Mutations in a nanobody modelled against a Shewanella STAS/SEC14 domain-containing protein

The nanobody covers a largely nonpolar surface of a STAS/SEC14 domain-containing protein from Shewanella, made up of one helix, the loop and strand that follow it, and a neighbouring helical segment. All structures and outcomes here are computed rather than measured, and may be mistaken.

Target sequence: MLMLLNEFSDNIVAVRLTNTVDSEDITSLLAEVQQRLQRYASVRIWYEFDKDFTSMTLGSLWEEATLSLFHLTDISRVVIISASEHSTGVANALAIMMPCQVEVFNAEQKTQARQWLVSDDKD

Starting nanobody: QVQLQESGGGLVEAGGSLRLSCLGSGLTVSDSLMGWFRQAPGKEREFVASISPGDGTTNYADSVKGRFTISRDNAKNTVYLQMSSLKPEDTAVYYCAGRDLSRYPVWGQGTQVTVSS

Numbering is sequential along each chain and follows no antibody scheme. In the starting model, nanobody Leu33, Phe37 and Phe47 lie along the target helix that carries Gly89, Asn92, Ala93 and Ile96. CDR2 also meets this helix, and CDR3 reaches its far end. Nanobody Arg45 forms a salt bridge with target Glu63. Each step mutates the parent sequence, meaning the best design so far, and is compared with it.

Step 1. The bottom line on Ser50Gly is poorer predicted binding. In the parent sequence, Ser50 of CDR2 forms a hydrogen bond with target Asn92, and the variant cannot be placed reliably on the target. Glycine has no hydroxyl, so it probably leaves the Asn92 amide short of a partner, and it may also loosen the nanobody backbone.

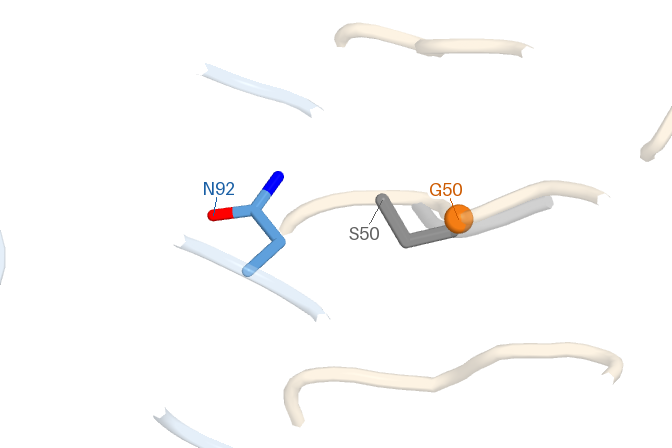
Ser50Gly beside target Asn92, with the old side chain in gray, the new one in orange and target residues in blue. The close-ups each come from a single predicted structure, whose polar contacts are dashed; the text follows the consensus of the predictions, so the two can differ.

Step 2. Gly35Arg versus the parent sequence: much weaker in the prediction. Gly35, in CDR1, only grazes target Ile96, and the arginine variant yields no dependable binding mode. A long, charged side chain probably finds neither room nor a counter-charge against this nonpolar part of the helix.

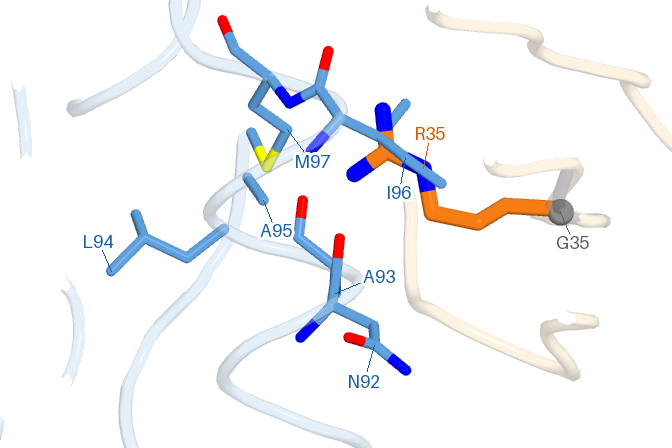
Gly35Arg, laid onto the pose of the parent sequence, with target residues Asn92 to Met97.

Step 3. Owing to Leu33Met + Arg99Ile, the modelled complex weakens sharply. Leu33 of CDR1 rests against target Asn92 and Ile96. Arg99 of CDR3 forms hydrogen bonds with the backbone of target Ala95, Met98 and Cys100, and lies against Ile96 and Val102. The variant has no well-defined position on the target. Isoleucine cannot supply those side-chain hydrogen bonds, a plausible cause, although the share of Leu33Met is unknown.

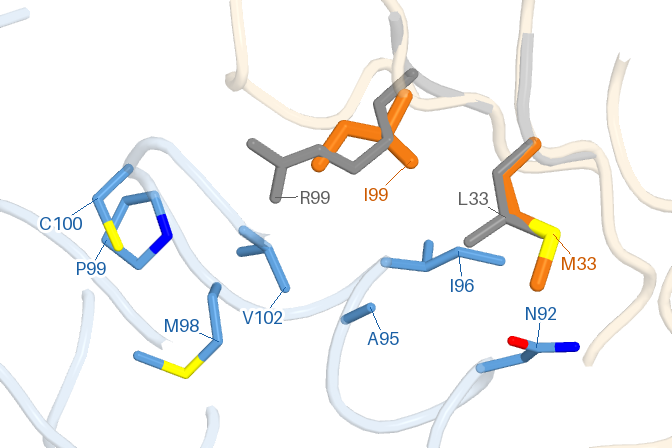
Leu33Met + Arg99Ile, laid onto the pose of the parent sequence, near target Asn92, Ala95, Ile96, Met98 and Cys100.

Step 4. According to the prediction, the Arg99Met + Leu101Trp variant binds the target far worse than the parent sequence. No trustworthy complex emerges. Methionine retains much of arginine's reach but offers no donor to the target backbone, suggesting that length alone is insufficient. Leu101 of CDR3 only brushes target Val102, and the bulk of tryptophan there could also contribute.

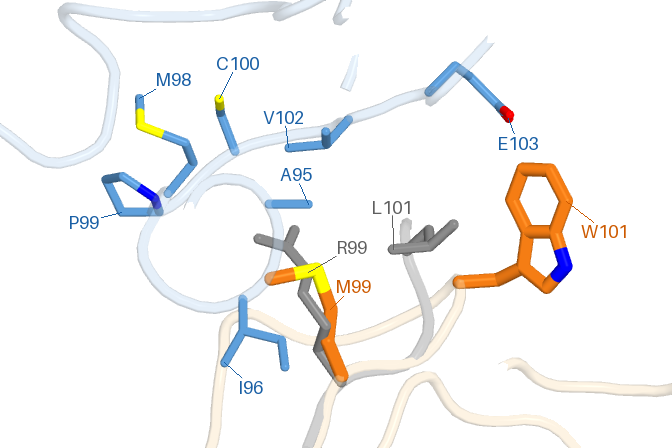
Arg99Met + Leu101Trp, laid onto the pose of the parent sequence, near target Ala95, Met98, Cys100 and Val102.

Step 5. For Leu33Thr, the bottom line is poorer predicted binding. Leucine covers target Asn92 and Ile96, whereas the threonine variant's placement is uncertain. Being shorter and more polar, threonine probably shields Ile96 less well.

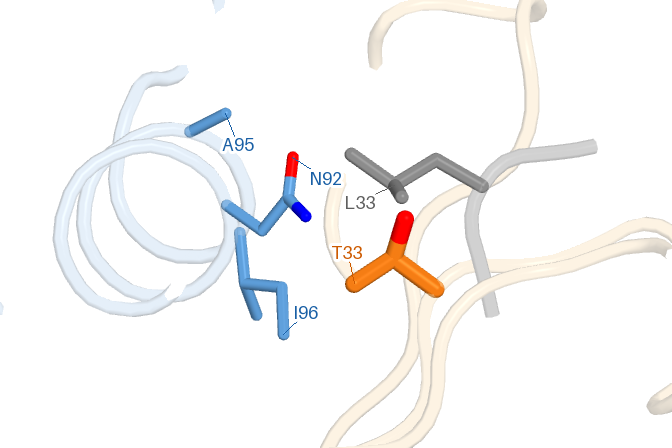
Leu33Thr with target Asn92, Ala95 and Ile96.

Step 6. Asn59Pro + Leu101Phe versus the parent sequence: stronger, as modelled. Asn59 of CDR2 touches target Gly89 and forms a hydrogen bond with Asn92. Proline gives up that bond and sits against both Thr88 and Gly89, where the absence of a glycine side chain may let its ring approach the helix closely. Phe101 makes no persistent contact with the target, while nanobody Glu44 gains a hydrogen bond to the backbone of target Ser60. Neither mutation can be credited alone, and both are carried forward in the new parent sequence.

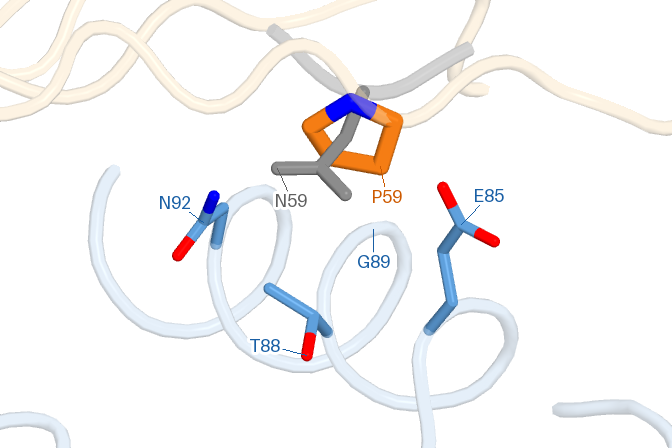
Asn59Pro with target Glu85, Thr88, Gly89 and Asn92.

Step 7. With Pro59Asn + Tyr104Pro, the complex is predicted to weaken. The restored Asn59 keeps contact with target Gly89 and bonds to the backbone of Glu85, but leaves Thr88. In CDR3, Tyr104 lies against target Leu72, whereas Pro104 only skims target Pro99. Nanobody Pro105 gains contact with target Met98, but a main-chain hydrogen bond between nanobody Arg103 and target Cys100 disappears. Uncovering Leu72 and reshaping CDR3 may both be costly, as may the change at position 59.

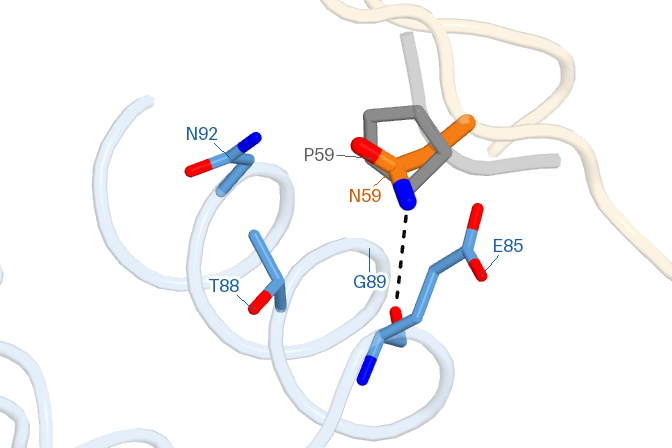
Pro59Asn with target Glu85, Thr88, Gly89 and Asn92.

Step 8. The Arg99Lys variant is predicted to bind about as well as the parent sequence. Lysine retains the hydrogen bonds to the backbone of target Ala95, Met98 and Cys100, as well as the contact with Ile96. The Val102 contact and the main-chain bond from nanobody Arg103 to target Cys100 are lost at little apparent cost. Carbonyls at the C-terminal end of a helix attract positive charge, and either long, basic side chain seems able to reach them. The parent sequence keeps Arg99.

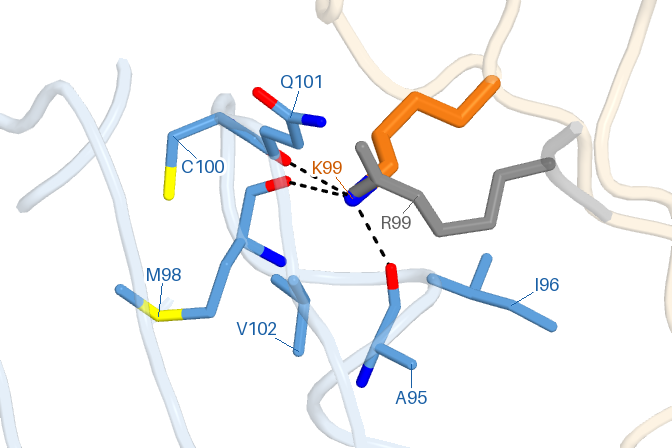
Arg99Lys with target Ala95, Ile96, Met98 and Cys100 to Val102.

Step 9. The net result of Ser50Asp + Pro59Thr is poorer predicted binding. Asp50 touches target Asn92 without the hydrogen bond that serine makes. Thr59 contacts target Gly89 but not Thr88, and nanobody Glu44 loses its bond to target Ser60. A carboxylate is expensive to bury and cannot donate hydrogen bonds, which may matter here, but the reduced contact at position 59 could equally be responsible.

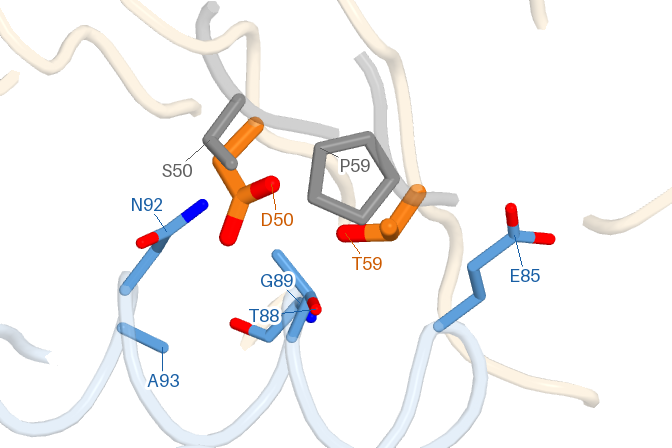
Ser50Asp + Pro59Thr with target Glu85, Thr88, Gly89, Asn92 and Ala93.

Step 10. Arg99Ser versus the parent sequence: far weaker by prediction. The variant finds no reliable fit on the target. Serine is polar but uncharged, and probably too short to reach the backbone of target Ala95, Met98 and Cys100. This single mutation ties a large predicted loss directly to position 99.

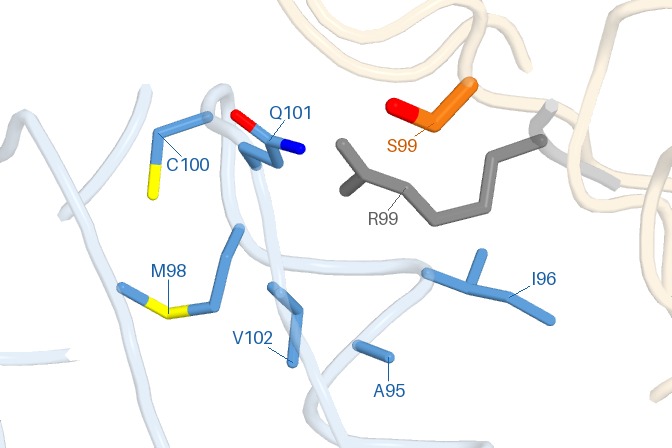
Arg99Ser with target Ala95, Ile96, Met98 and Cys100 to Val102.

Step 11. Owing to Ser50Tyr + Ser52Tyr, the computed complex weakens greatly. Of these CDR2 serines, Ser50 bonds to target Asn92 and Ser52 just reaches it. With tyrosines in their place, the binding mode is unresolved. The rings probably crowd a region where the helix runs close to the nanobody, though either could be the main obstacle.

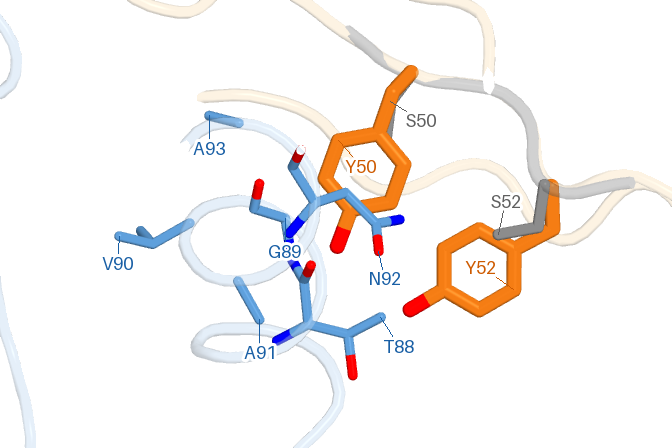
Ser50Tyr + Ser52Tyr, laid onto the pose of the parent sequence, with target residues Thr88 to Ala93.

Step 12. According to the prediction, the Ser52Ile + Arg99Phe variant binds much worse than the parent sequence. It settles into no credible arrangement with the target. Phenylalanine cannot replace arginine's hydrogen bonds at the helix end, consistent with the other uncharged residues tried there. Any effect of isoleucine beside target Asn92 cannot be separated from this.

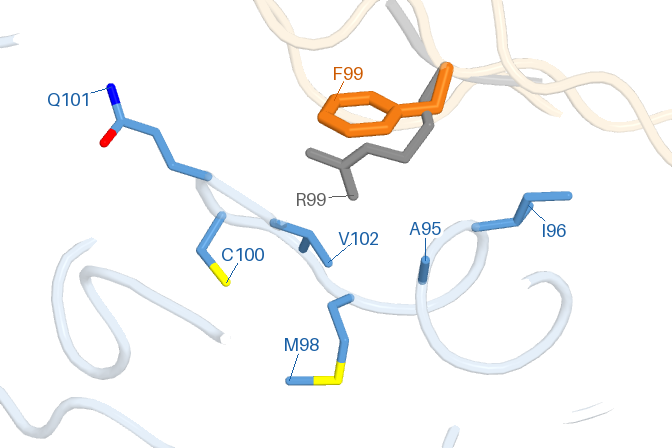
Arg99Phe, laid onto the pose of the parent sequence, with target Ala95, Ile96, Met98 and Cys100 to Val102.

Step 13. The bottom line on Pro59Asn + Tyr104Arg is poorer predicted binding. Here Asn59 keeps proline's contacts with target Thr88 and Gly89 and adds a hydrogen bond to Asn92. Arg104, however, scarcely meets target Leu72, and the main-chain bond between nanobody Arg103 and target Cys100 is lost. The contacts point toward position 104, where an aromatic ring should suit leucine better than a charged group does, but neither mutation is isolated.

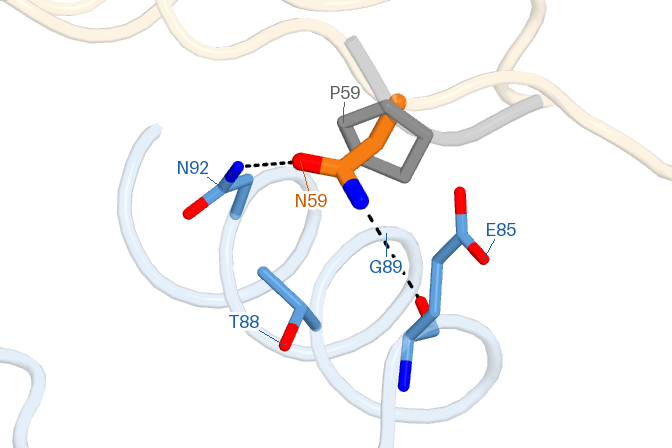
Pro59Asn with target Glu85, Thr88, Gly89 and Asn92.

Step 14. Ser50Asn versus the parent sequence: stronger in the prediction. Asparagine preserves the hydrogen bond to target Asn92, also lies against that residue, and adds a bond to the backbone of Gly89. Its neutral amide can both donate and accept, and appears to fill a space that glycine leaves empty and tyrosine would overfill. Aspartate, though similar in size, lacks the donor. Asn50 joins the parent sequence.

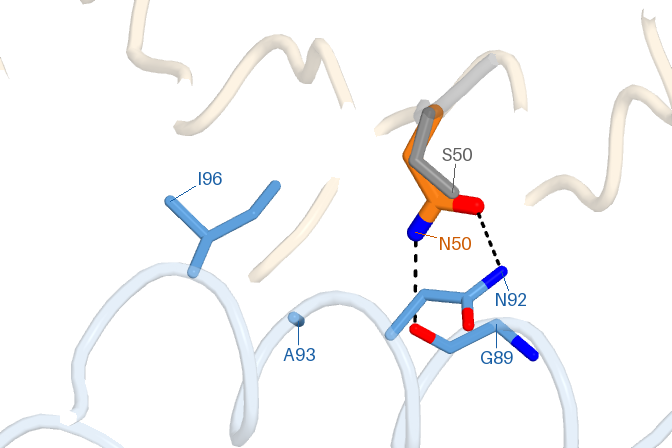
Ser50Asn with target Gly89, Asn92, Ala93 and Ile96.

Step 15. Owing to Arg99Lys + Arg103Leu, the modelled complex strengthens. Lys99 maintains the bonds to the backbone of target Ala95, Met98 and Cys100, though not arginine's contacts with Ile96 and Val102. Arg103 has no lasting target contact in this parent sequence, whereas Leu103 nestles against Cys100 and Gln101. Elsewhere, nanobody Lys65 gains a salt bridge with target Glu85, and nanobody Pro105 meets target Pro99. Since Arg99Lys alone makes little difference in step 8, the added nonpolar contact of Leu103 is the likelier source of the gain, although the backgrounds differ and the mutations may cooperate. Both are carried forward.

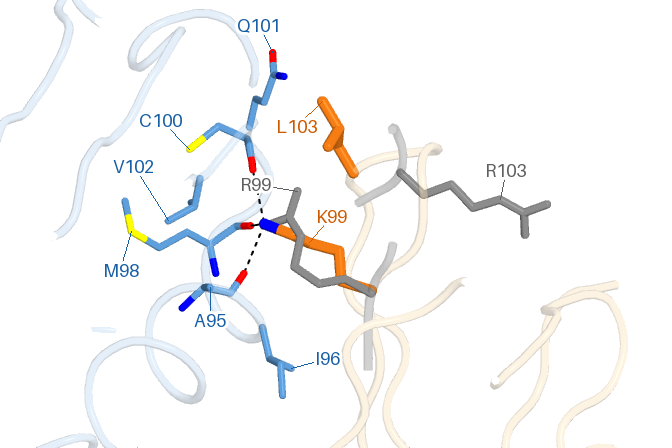
Arg99Lys + Arg103Leu with target Ala95, Ile96, Met98 and Cys100 to Val102.

Step 16. The Lys99Trp + Tyr104Phe variant is predicted to bind far worse than the parent sequence. Its position on the target cannot be established. Tryptophan is bulky and uncharged, and probably cannot reproduce lysine's bonds at the helix end. Phenylalanine retains a ring that could meet target Leu72, making it the less likely cause, but it is not tested alone.

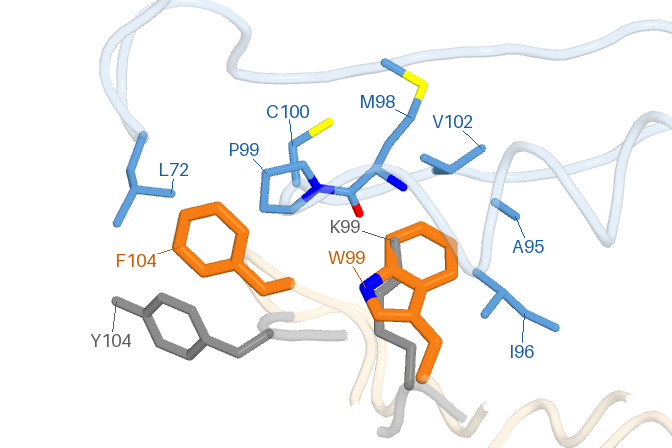
Lys99Trp + Tyr104Phe, laid onto the pose of the parent sequence, near target Leu72, Ala95, Met98 and Cys100.

The best design overall comes from step 15 and carries Ser50Asn + Asn59Pro + Arg99Lys + Leu101Phe + Arg103Leu. It is predicted to bind far better than the starting nanobody, and its interface is modelled with confidence.

Final nanobody: QVQLQESGGGLVEAGGSLRLSCLGSGLTVSDSLMGWFRQAPGKEREFVANISPGDGTTPYADSVKGRFTISRDNAKNTVYLQMSSLKPEDTAVYYCAGKDFSLYPVWGQGTQVTVSS

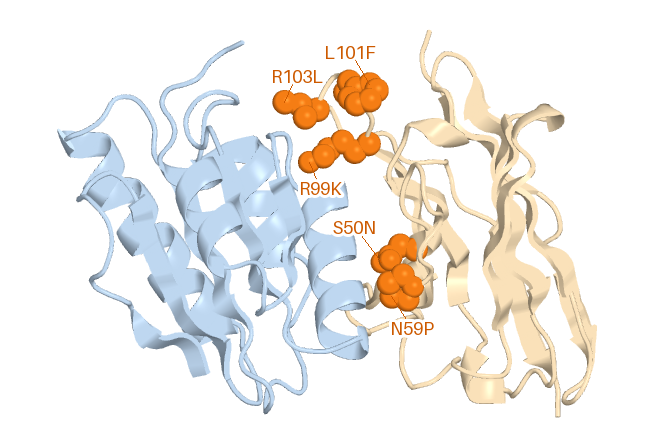
The final complex, with the target in pale blue, the nanobody in pale orange and the side chains that differ from the start as orange spheres.

Against this target, the predictions favor a long, positively charged side chain at nanobody position 99, either lysine or arginine, bonded to the backbone of target Ala95, Met98 and Cys100. At position 50 they favor a compact, neutral amide that engages target Gly89 and Asn92. Nonpolar contacts surround these polar anchors: nanobody Leu33, Phe37, Phe47 and Pro105 together cover the target helix from Gly89 to Met97. Pro59 against target Thr88 and Gly89, Leu103 against Cys100 and Gln101, and Tyr104 against Leu72 also appear suitable, although that evidence comes from paired mutations. Salt bridges from nanobody Arg45 and Lys65 to target Glu63 and Glu85 complete the modelled interface, but their contribution is untested. The predictions disfavor uncharged residues at position 99, arginine at 35, threonine at 33 and glycine at 50. With less certainty, they also argue against aspartate at 50, bulky rings at 50 and 52 together, and loss of the aromatic ring at 104.